# Side-chain replacements in a minibinder against a Tymovirales capsid protein

The starting design is a 92-residue minibinder of helices and strands, and its predicted position on the target, a capsid protein from Tymovirales, is uncertain. All structures here, and the effects of all sequence changes, are inferred by computation rather than measured.

Target sequence: MEDSQPIKVRQPSISAPGTHLSPNPGQQSPSMVVPFQVSVSDLGVSEVSAQITLSSDPTLAQLTSIYRMASIVECEAVLFPNSTSSKNPVHCDLIWVPSNSSASPKTILQTYGGNRFTVGGPITSNQIISFPLRLDSVNPIIKDSVLYLDSPRLLAFSPAPPETQSIPSASLLIRGKLRLSSILVQPLLTSS

Starting binder sequence: GEYYLAEEDFNLNNLFSFLAKSFKGYREIYEKGETEIKFSDRAKVYAEVIEEDGKKYYAGETRFKQKDSDEWETSYAFLTEEDFEDLVKIFQ

Predicted structure:
């Protein structure tokens, strides 16, 4: 699995997609691109009605605490089947909306862009389902000196199973990558 | 509820820890003049000090595989000397 030699990339492919590492660091702002993951809910035991606003999510706040600015590079909601998903398929309705949207989890299918997914079943029991955030439809900035009221929000709804189950059939999570820039002059941590 | 997709070497449910571990790996490489630290068959870091136009920059790359995936993902850092020094203070 190892590459023959690691490619040393000075930055994510933001402004200089050449065949070499960008030789001109002064033409681009220093930043870090880091992955993130947010657990939303287990599915298949009870009704789930969830709203996750990325700009106010506690998990993301921890990472962004040492930066003045953070924005989404890529993001997706993921439905991940577990070992019981073949016998216990689950429905999950998903939509990405701006945080100022009036839509709610129970109205996802009545909202343009809402989708219903089925996770599991005997044929597709191991299939992971990805529902990407379309960055051209929402404000990707989740931290800045000004508060944006249209930060991305995931709405999710999964009905209770028709028969009682004690073990979840699937997990819903959000994953992606953030661009972090403008390190705070004074560290937020009090110890070194 | 607390399912995560990352390897145990990098905990994506704790992004501060991910950043701290990546940076400590980069720093070890910068200080020892190596090119790579391998944490496991599913996680490694690379780092390089770059000098251009009289300025010193610190590049870093974390490569890892998420749980249930054989695809490598990459996190990048591109730091000025000031950024590097600030992160040293933050992460020790």
């Amino acid at each position: 699995m190892e590459d023959s030699q690691p490619i040393k990339v000075r930055q994510p492919s933001i402004s200089a997609p050449g065949t070499h590492l960008s030789p001109n660091p002064g033409q681009q702002s220093p930043s870090m691109v880091v992955p993130f993951q947010v657990s939303v809910s287990d599915l298949g035991v009870s009704e789930v009605s969830a709203q996750i606003t990325l700009s106010s999510d506690p998990t993301l706040a921890q990472l962004t605490s040492i930066y003045r600015m953070a924005s989404i590079v890529e993001c997706e909601a993921v439905l991940f089947p577990n070992s019981t998903s073949s016998k216990n398929p689950v429905h999950c309705d998903l939509i990405w909306v701006p945080s100022n949207s009036s839509a709610s989890p129970k109205t996802i299918l009545q909202t343009y862009g809402g989708n219903r997914f089925t996770v599991g079943g005997p044929i597709t029991s191991n299939q992971i389902i990805s529902f990407p955030l379309r960055l051209d439809s929402v404000n990707p900035i989740i931290k800045d000196s000004v508060l944006y009221l249209d930060s991305p929000r995931l709405l999710a709804f999964s009905p209770a199973p028709p028969e009682t189950q004690s073990i979840p059939s699937a997990s819903l999570l959000i994953r992606g990558k953030l661009r972090l820039s403008s390190i705070l002059v004074q560290p937020l941590l009090t110890s070194s | 509820g607390e399912y995560y997709l990352a390897e145990e070497d990098f905990n994506l449910n704790n992004l501060f820890s991910f950043l701290a571990k990546s940076f400590k790996g980069y720093r070890e490489i910068y200080e020892k003049g190596e090119t790579e630290i391998k944490f496991s068959d599913r996680a490694k870091v690379y780092a390089e000090v770059i000098e251009e136009d009289g300025k010193k920059y610190y590049a870093g790359e974390t490569r890892f595989k998420q749980k249930d995936s054989d695809e490598w993902e990459t996190s990048y850092a591109f730091l000025t000397e000031e950024d590097f020094e600030d992160l040293v203070k933050i992460f020790q």

Each mutant is made from the running best and compared with it, and every replacement is in the binder.

## The binder's strands and early loops

What do Ala47→Trp and Tyr76→Phe do together? They are predicted to diminish binding. Strand 2 gains a bulky ring and strand 4 loses a hydroxyl, but neither design is placed reliably, so contacts cannot explain the decline.

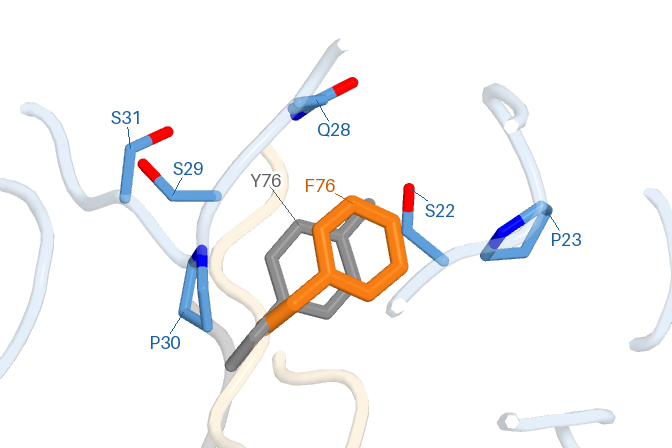
Tyr76→Phe near target Gln28, Pro30 and Ser31, with the old binder laid onto the new pose; the old side chain is gray, the new one orange and target residues blue. Here and below, any dashes link polar atoms that lie close in one sampled model; the text counts only contacts that most of the models share.

How does Thr74→Asp fare in strand 4? It is predicted to be neutral and is not kept. Asp74 makes a backbone hydrogen bond to target Lys177, but its new negative charge forms no salt bridge in this model.

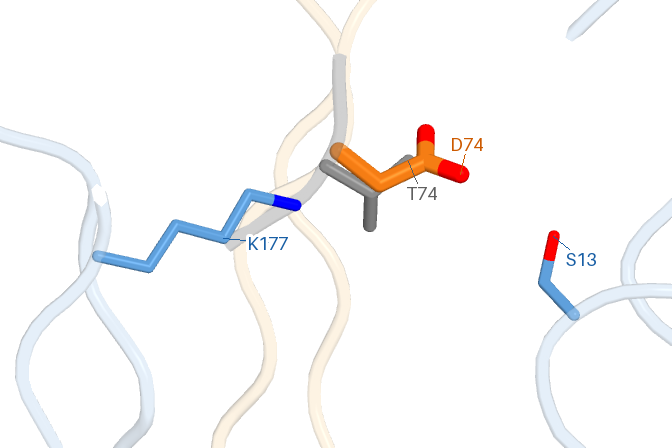
Thr74→Asp with target Ser13 and Lys177.

What about Ser75→Arg with Ala77→Leu, along the same strand? Computed binding goes down. Two small side chains give way to a long cation and a branched hydrocarbon. Crowding is conceivable, though the binder's position remains too uncertain to tell.

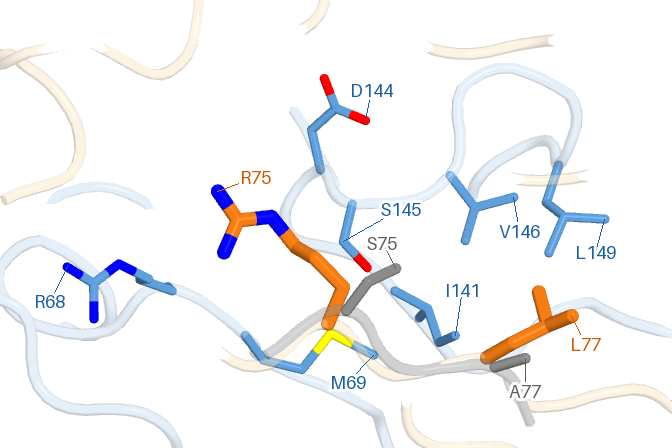
Ser75→Arg and Ala77→Leu near target Arg68, Met69 and Asp144, with the old binder laid onto the new pose.

Do Tyr4→Thr, Leu12→Ser and Glu48→Asp change anything? Predicted binding stays about level, and none is retained. The small, polar Ser12 rests against target Thr59, while Thr4 in a loop and Asp48 in strand 2 find no lasting partner on the target.

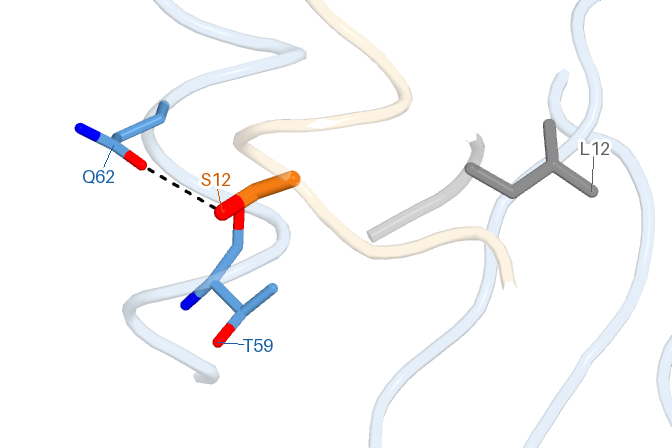
Leu12→Ser near target Thr59 and Gln62, with the old binder laid onto the new pose.

What follows from Glu2→Asp? The predicted effect is negative. This loop residue keeps its charge and shortens by one carbon, and without a dependable pose the cause is unclear.

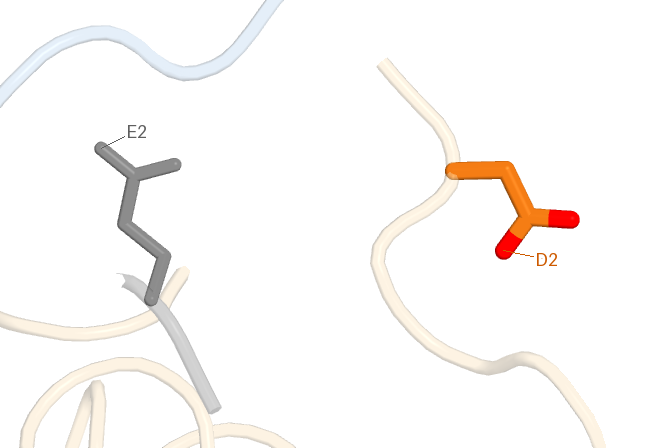
Glu2→Asp, with the old binder laid onto the new pose and no target residue near enough to draw.

And Tyr46→Met, in strand 2? It is expected neither to help nor to hurt. Trading an aromatic ring for a flexible chain leaves the placement unresolved, and the starting design remains the running best.

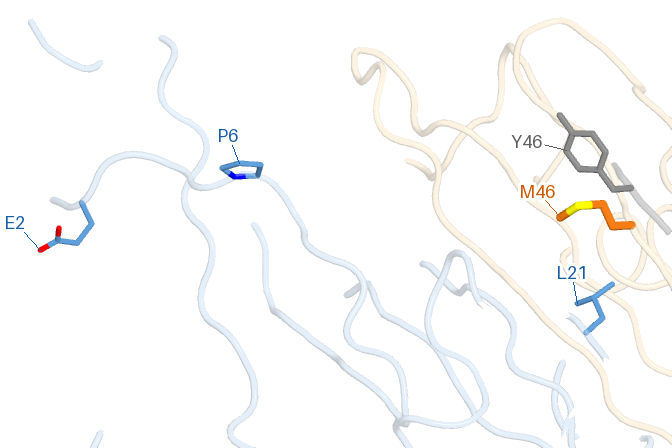
Tyr46→Met with target Glu2, Pro6 and Leu21.

## Along the target's strands

What happens when Gln66→Met, Thr74→Asp and Leu87→Thr are combined? They are predicted to boost binding greatly, and all three enter the running best. The binder now has a defined position, in which Asp74 makes both a backbone hydrogen bond and a salt bridge with target Lys177. Met66, in a loop, grazes target Gln37, and Thr87 in helix 2 lightly meets target Tyr67 and Ile183.

An acid suits a site facing lysine, yet Asp74 alone is predicted to be neutral. The gain therefore seems to need at least one of its companions, though their slight contacts do not reveal which.

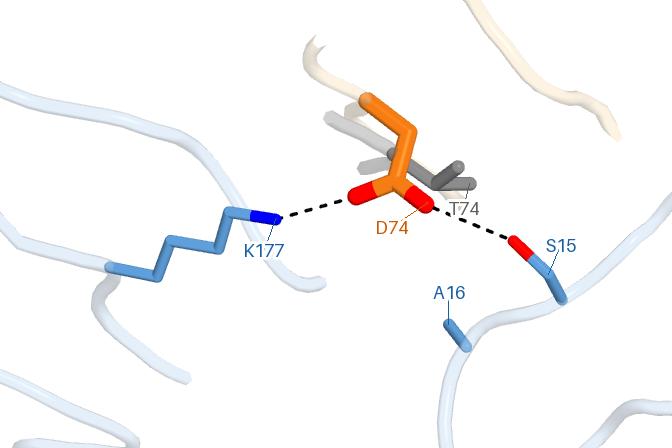
Thr74→Asp with target Ser15, Ala16 and Lys177.

How does this design respond to Tyr4→Phe, Phe23→Arg and Phe64→Asn? Computed binding falls sharply. In the running best, Phe23 of helix 1 lies against target Met32 and Phe64 of strand 3 against target Pro35, while Tyr4 has no regular target contact. The mutant can no longer be placed reliably. Putting charged and polar groups against those nonpolar surfaces is a plausible cause, although no replacement is tested separately.

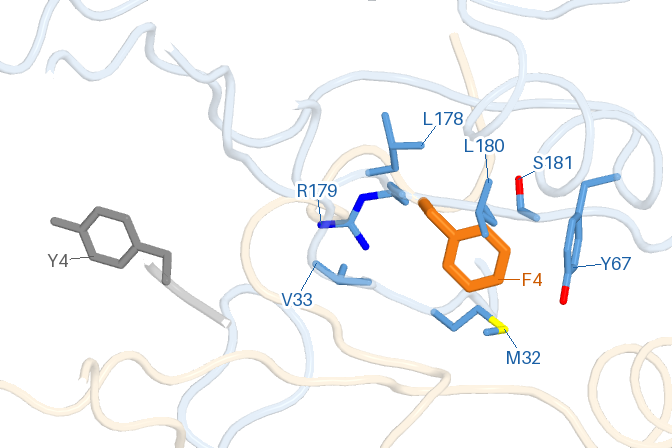
Tyr4→Phe, with the mutant laid onto the earlier pose and target Met32, Val33, Tyr67 and Arg179 among the residues drawn.

What does Tyr76→Glu do on its own? It is predicted to be beneficial and is carried forward. Tyr76 touches target Ala16 and Val33 and shares a backbone-to-backbone hydrogen bond with Val33. Glu76 gives up Ala16 but preserves both interactions with Val33, and the pose shifts so that binder Ala59 meets target Leu21.

Backbone pairing between strands needs no aromatic ring, and glutamate's carbon stem can still lie against valine. That may explain why the replacement is tolerated, but the source of the gain is less clear.

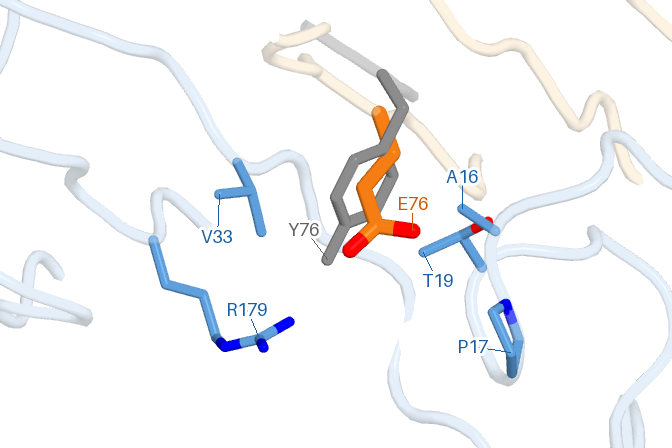
Tyr76→Glu with target Ala16, Pro17, Thr19, Val33 and Arg179.

## Where helix 1 and strand 4 meet the target

What is the effect of Leu15→Phe, Glu48→Ser and Ala77→Gln? The set is expected to hurt badly. Beforehand, Leu15 in helix 1 sits against target Phe36 and Thr59, Ala77 brushes target Ser31 and Met32, and Glu48 has no consistent target partner. Afterward the pose is uncertain. Both contacting side chains grow, so either might be too large for its space.

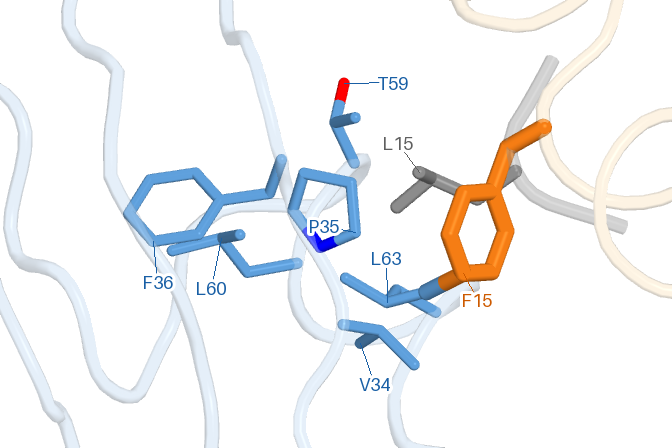
Leu15→Phe with target Val34, Phe36, Thr59 and Leu63.

Where do Leu12→Phe and Arg63→Pro leave the design? Their predicted effect is strongly negative. Leu12 lies on target Pro35 and Gln37, and Arg63 just reaches target Ala16, whereas neither new residue holds a target contact. The binder shifts, bringing its Leu15 to target Leu63 and its Ile90 to target Ile183, but breaking the salt bridge from Asp74 to target Lys177.

A rigid ring may fit the loop site poorly, and proline, which lacks a backbone amide hydrogen, may disturb strand 3. These possibilities cannot be separated here.

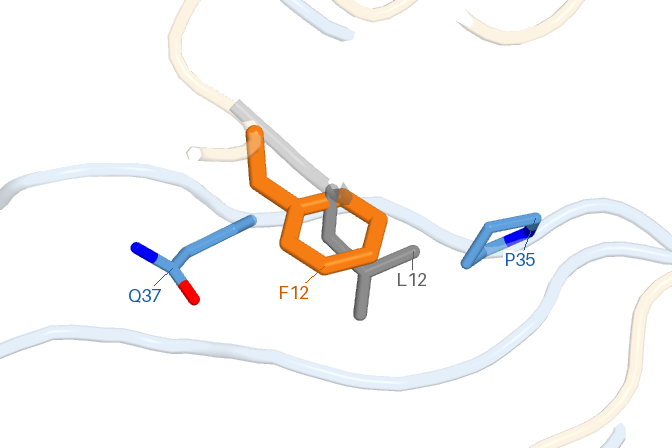
Leu12→Phe with target Pro35 and Gln37.

What if Ala77→Trp is the only change? It is predicted to be highly deleterious. Alanine's methyl group skims target Ser31 and Met32, and with tryptophan the binder has no trustworthy placement. There is probably little room where these strands meet, which would also fit the poorer predictions for the mutants containing Leu77 or Gln77.

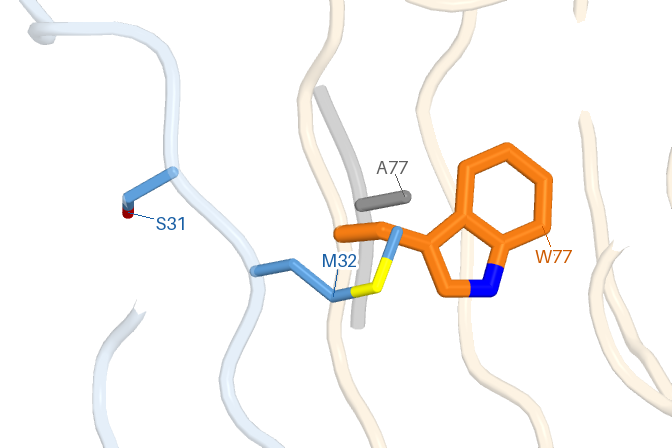
Ala77→Trp with target Ser31 and Met32.

How do Glu76→Tyr, Thr80→Ser and Ile90→Leu compare with the running best? Together they are predicted to diminish binding. Tyr76 keeps the hydrogen bond and packing with target Val33. Ser80, lacking threonine's methyl, has only a faint remnant of the contact with target Pro30, while Leu90 retains target Ile66 and adds Pro187.

In the shifted pose, binder Tyr3 reaches target Leu173 and binder Glu73 pairs with target Lys177, but binder Ser75 and Asp83 leave target Pro35 and Ile183, respectively. The decline agrees with the earlier preference for Glu76, though the other replacements may contribute.

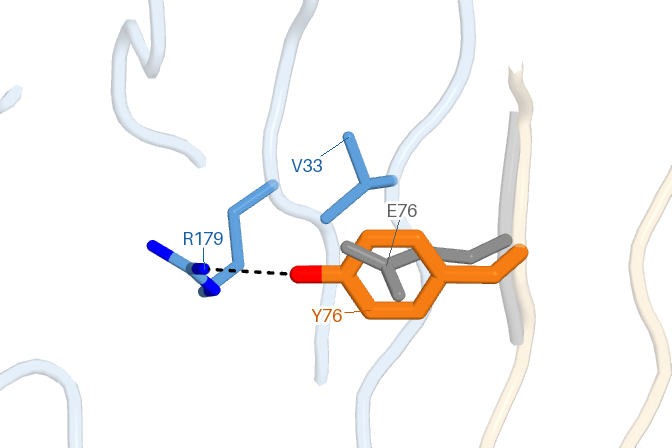
Glu76→Tyr with target Val33 and Arg179.

What comes of Ala47→Leu with Glu73→Asp? Computed binding goes down. Position 47 has no persistent target contact in either form, while Asp73 gains a salt bridge to target Lys177. As the pose moves, binder Leu15 and Ile90 reach target Leu63 and Ile183, respectively, and binder Ala59 loses target Leu21. These contacts do not readily explain the result, which shows that an added salt bridge does not guarantee a better prediction.

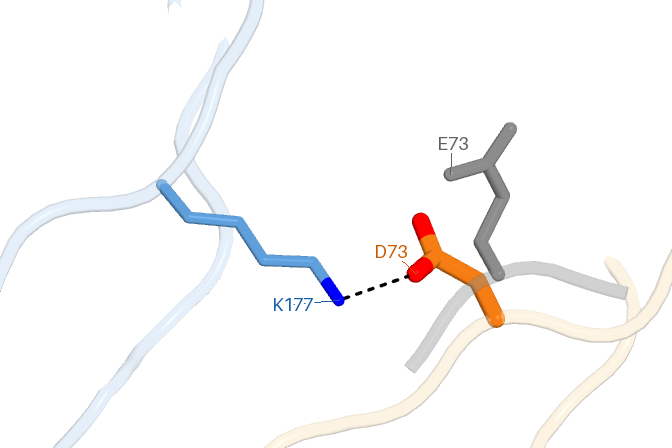
Glu73→Asp with target Lys177.

How does helix 1 take Leu19→Phe? This replacement is expected to hurt severely. Leu19 nestles against target Met32 and Val34, whereas Phe19 keeps Val34 and trades Met32 for Leu63. The pose shifts, and binder Phe16 loses target Leu63 and Ile66. Binder Ala59 also leaves target Leu21, although binder Leu15 gains target Leu63 and binder Ile90 gains target Ile183.

The larger ring appears to displace Phe16 from the target's helix, suggesting that shape matters here as much as hydrophobicity.

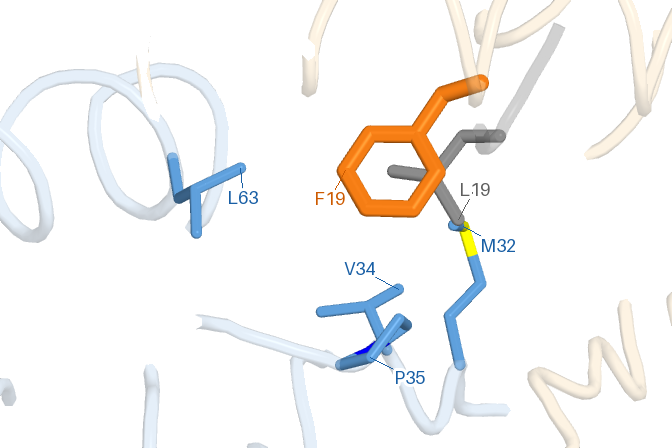
Leu19→Phe with target Met32, Val34, Pro35 and Leu63.

## Outer positions and the strand pairing

What do Tyr3→Asn, Gly33→Phe and Arg63→Phe bring? They are predicted to diminish binding steeply. In the running best, Tyr3 leans on target Phe80, Arg63 grazes target Ala16, and Gly33 makes no sustained target contact. The mutant's placement is unreliable. Losing an aromatic contact could be responsible, as could restricting a glycine loop or altering strand 3.

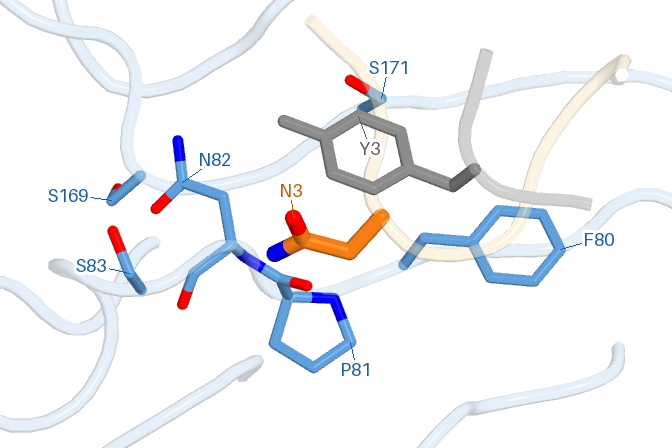
Tyr3→Asn near target Phe80, Pro81 and Asn82, with the mutant laid onto the earlier pose.

What results from Tyr30→Leu with Ser75→Met? The predicted effect is positive, and both join the running best. Position 30, in helix 1, has no stable target contact before or after. Ser75 touches target Pro35 and hydrogen-bonds to the backbone of target Val33. Met75 gives up that bond and lies across target Val34 and Pro35, while a shift in pose separates binder Ala59 from target Leu21.

Methionine's flexible, nonpolar chain plausibly suits this patch, but an indirect effect of Leu30 cannot be excluded.

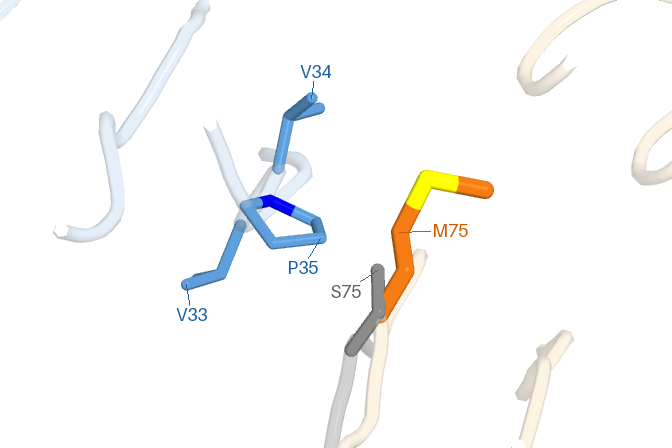
Ser75→Met with target Val33, Val34 and Pro35.

## The whole interface

This last mutant is the best overall, with predicted binding far above that of the start. It carries Tyr30→Leu, Gln66→Met, Thr74→Asp, Ser75→Met, Tyr76→Glu and Leu87→Thr.

Final binder sequence: GEYYLAEEDFNLNNLFSFLAKSFKGYREILEKGETEIKFSDRAKVYAEVIEEDGKKYYAGETRFKMKDSDEWEDMEAFLTEEDFEDTVKIFQ

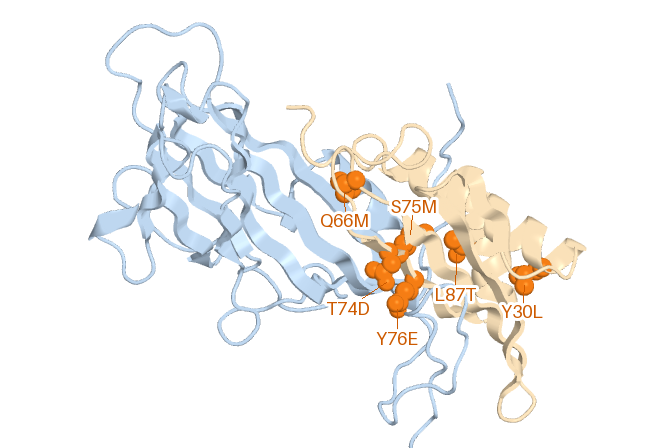
The final complex, with the target pale blue, the binder pale orange and side chains that differ from the start as orange spheres.

The predictions favor a binder that pairs a strand with the target's, here through backbone hydrogen bonds from binder Glu76 to target Val33 and from binder Phe78 to target Ser31. Along that binder strand, they prefer glutamate to tyrosine at 76 and a small residue at 77. An acid at 74 facing target Lys177 and a flexible nonpolar chain at 75 also belong to the best design, though each is favored only in combination.

Around the strand, the favored surface is largely hydrophobic. Binder Leu15 and Leu19 cover target Val34, binder Phe23 meets target Met32, and binder Leu12, Phe18 and Phe64 gather around target Pro35. Binder Phe16 and Phe91 engage target Leu63 and Ile66, with binder Ile90 spanning target Ile66, Ile183 and Pro187. The binder's aromatic Tyr3 and Tyr4 lie against target Phe80, and its Tyr57 and Thr80 against target Pro30.

The predictions argue most clearly against bulky rings at binder positions 19 and 77. Less directly, combined mutants caution against enlarging Leu12 or Leu15, putting proline in strand 3, or exchanging the rings of Tyr3, Phe23 and Phe64 for polar side chains.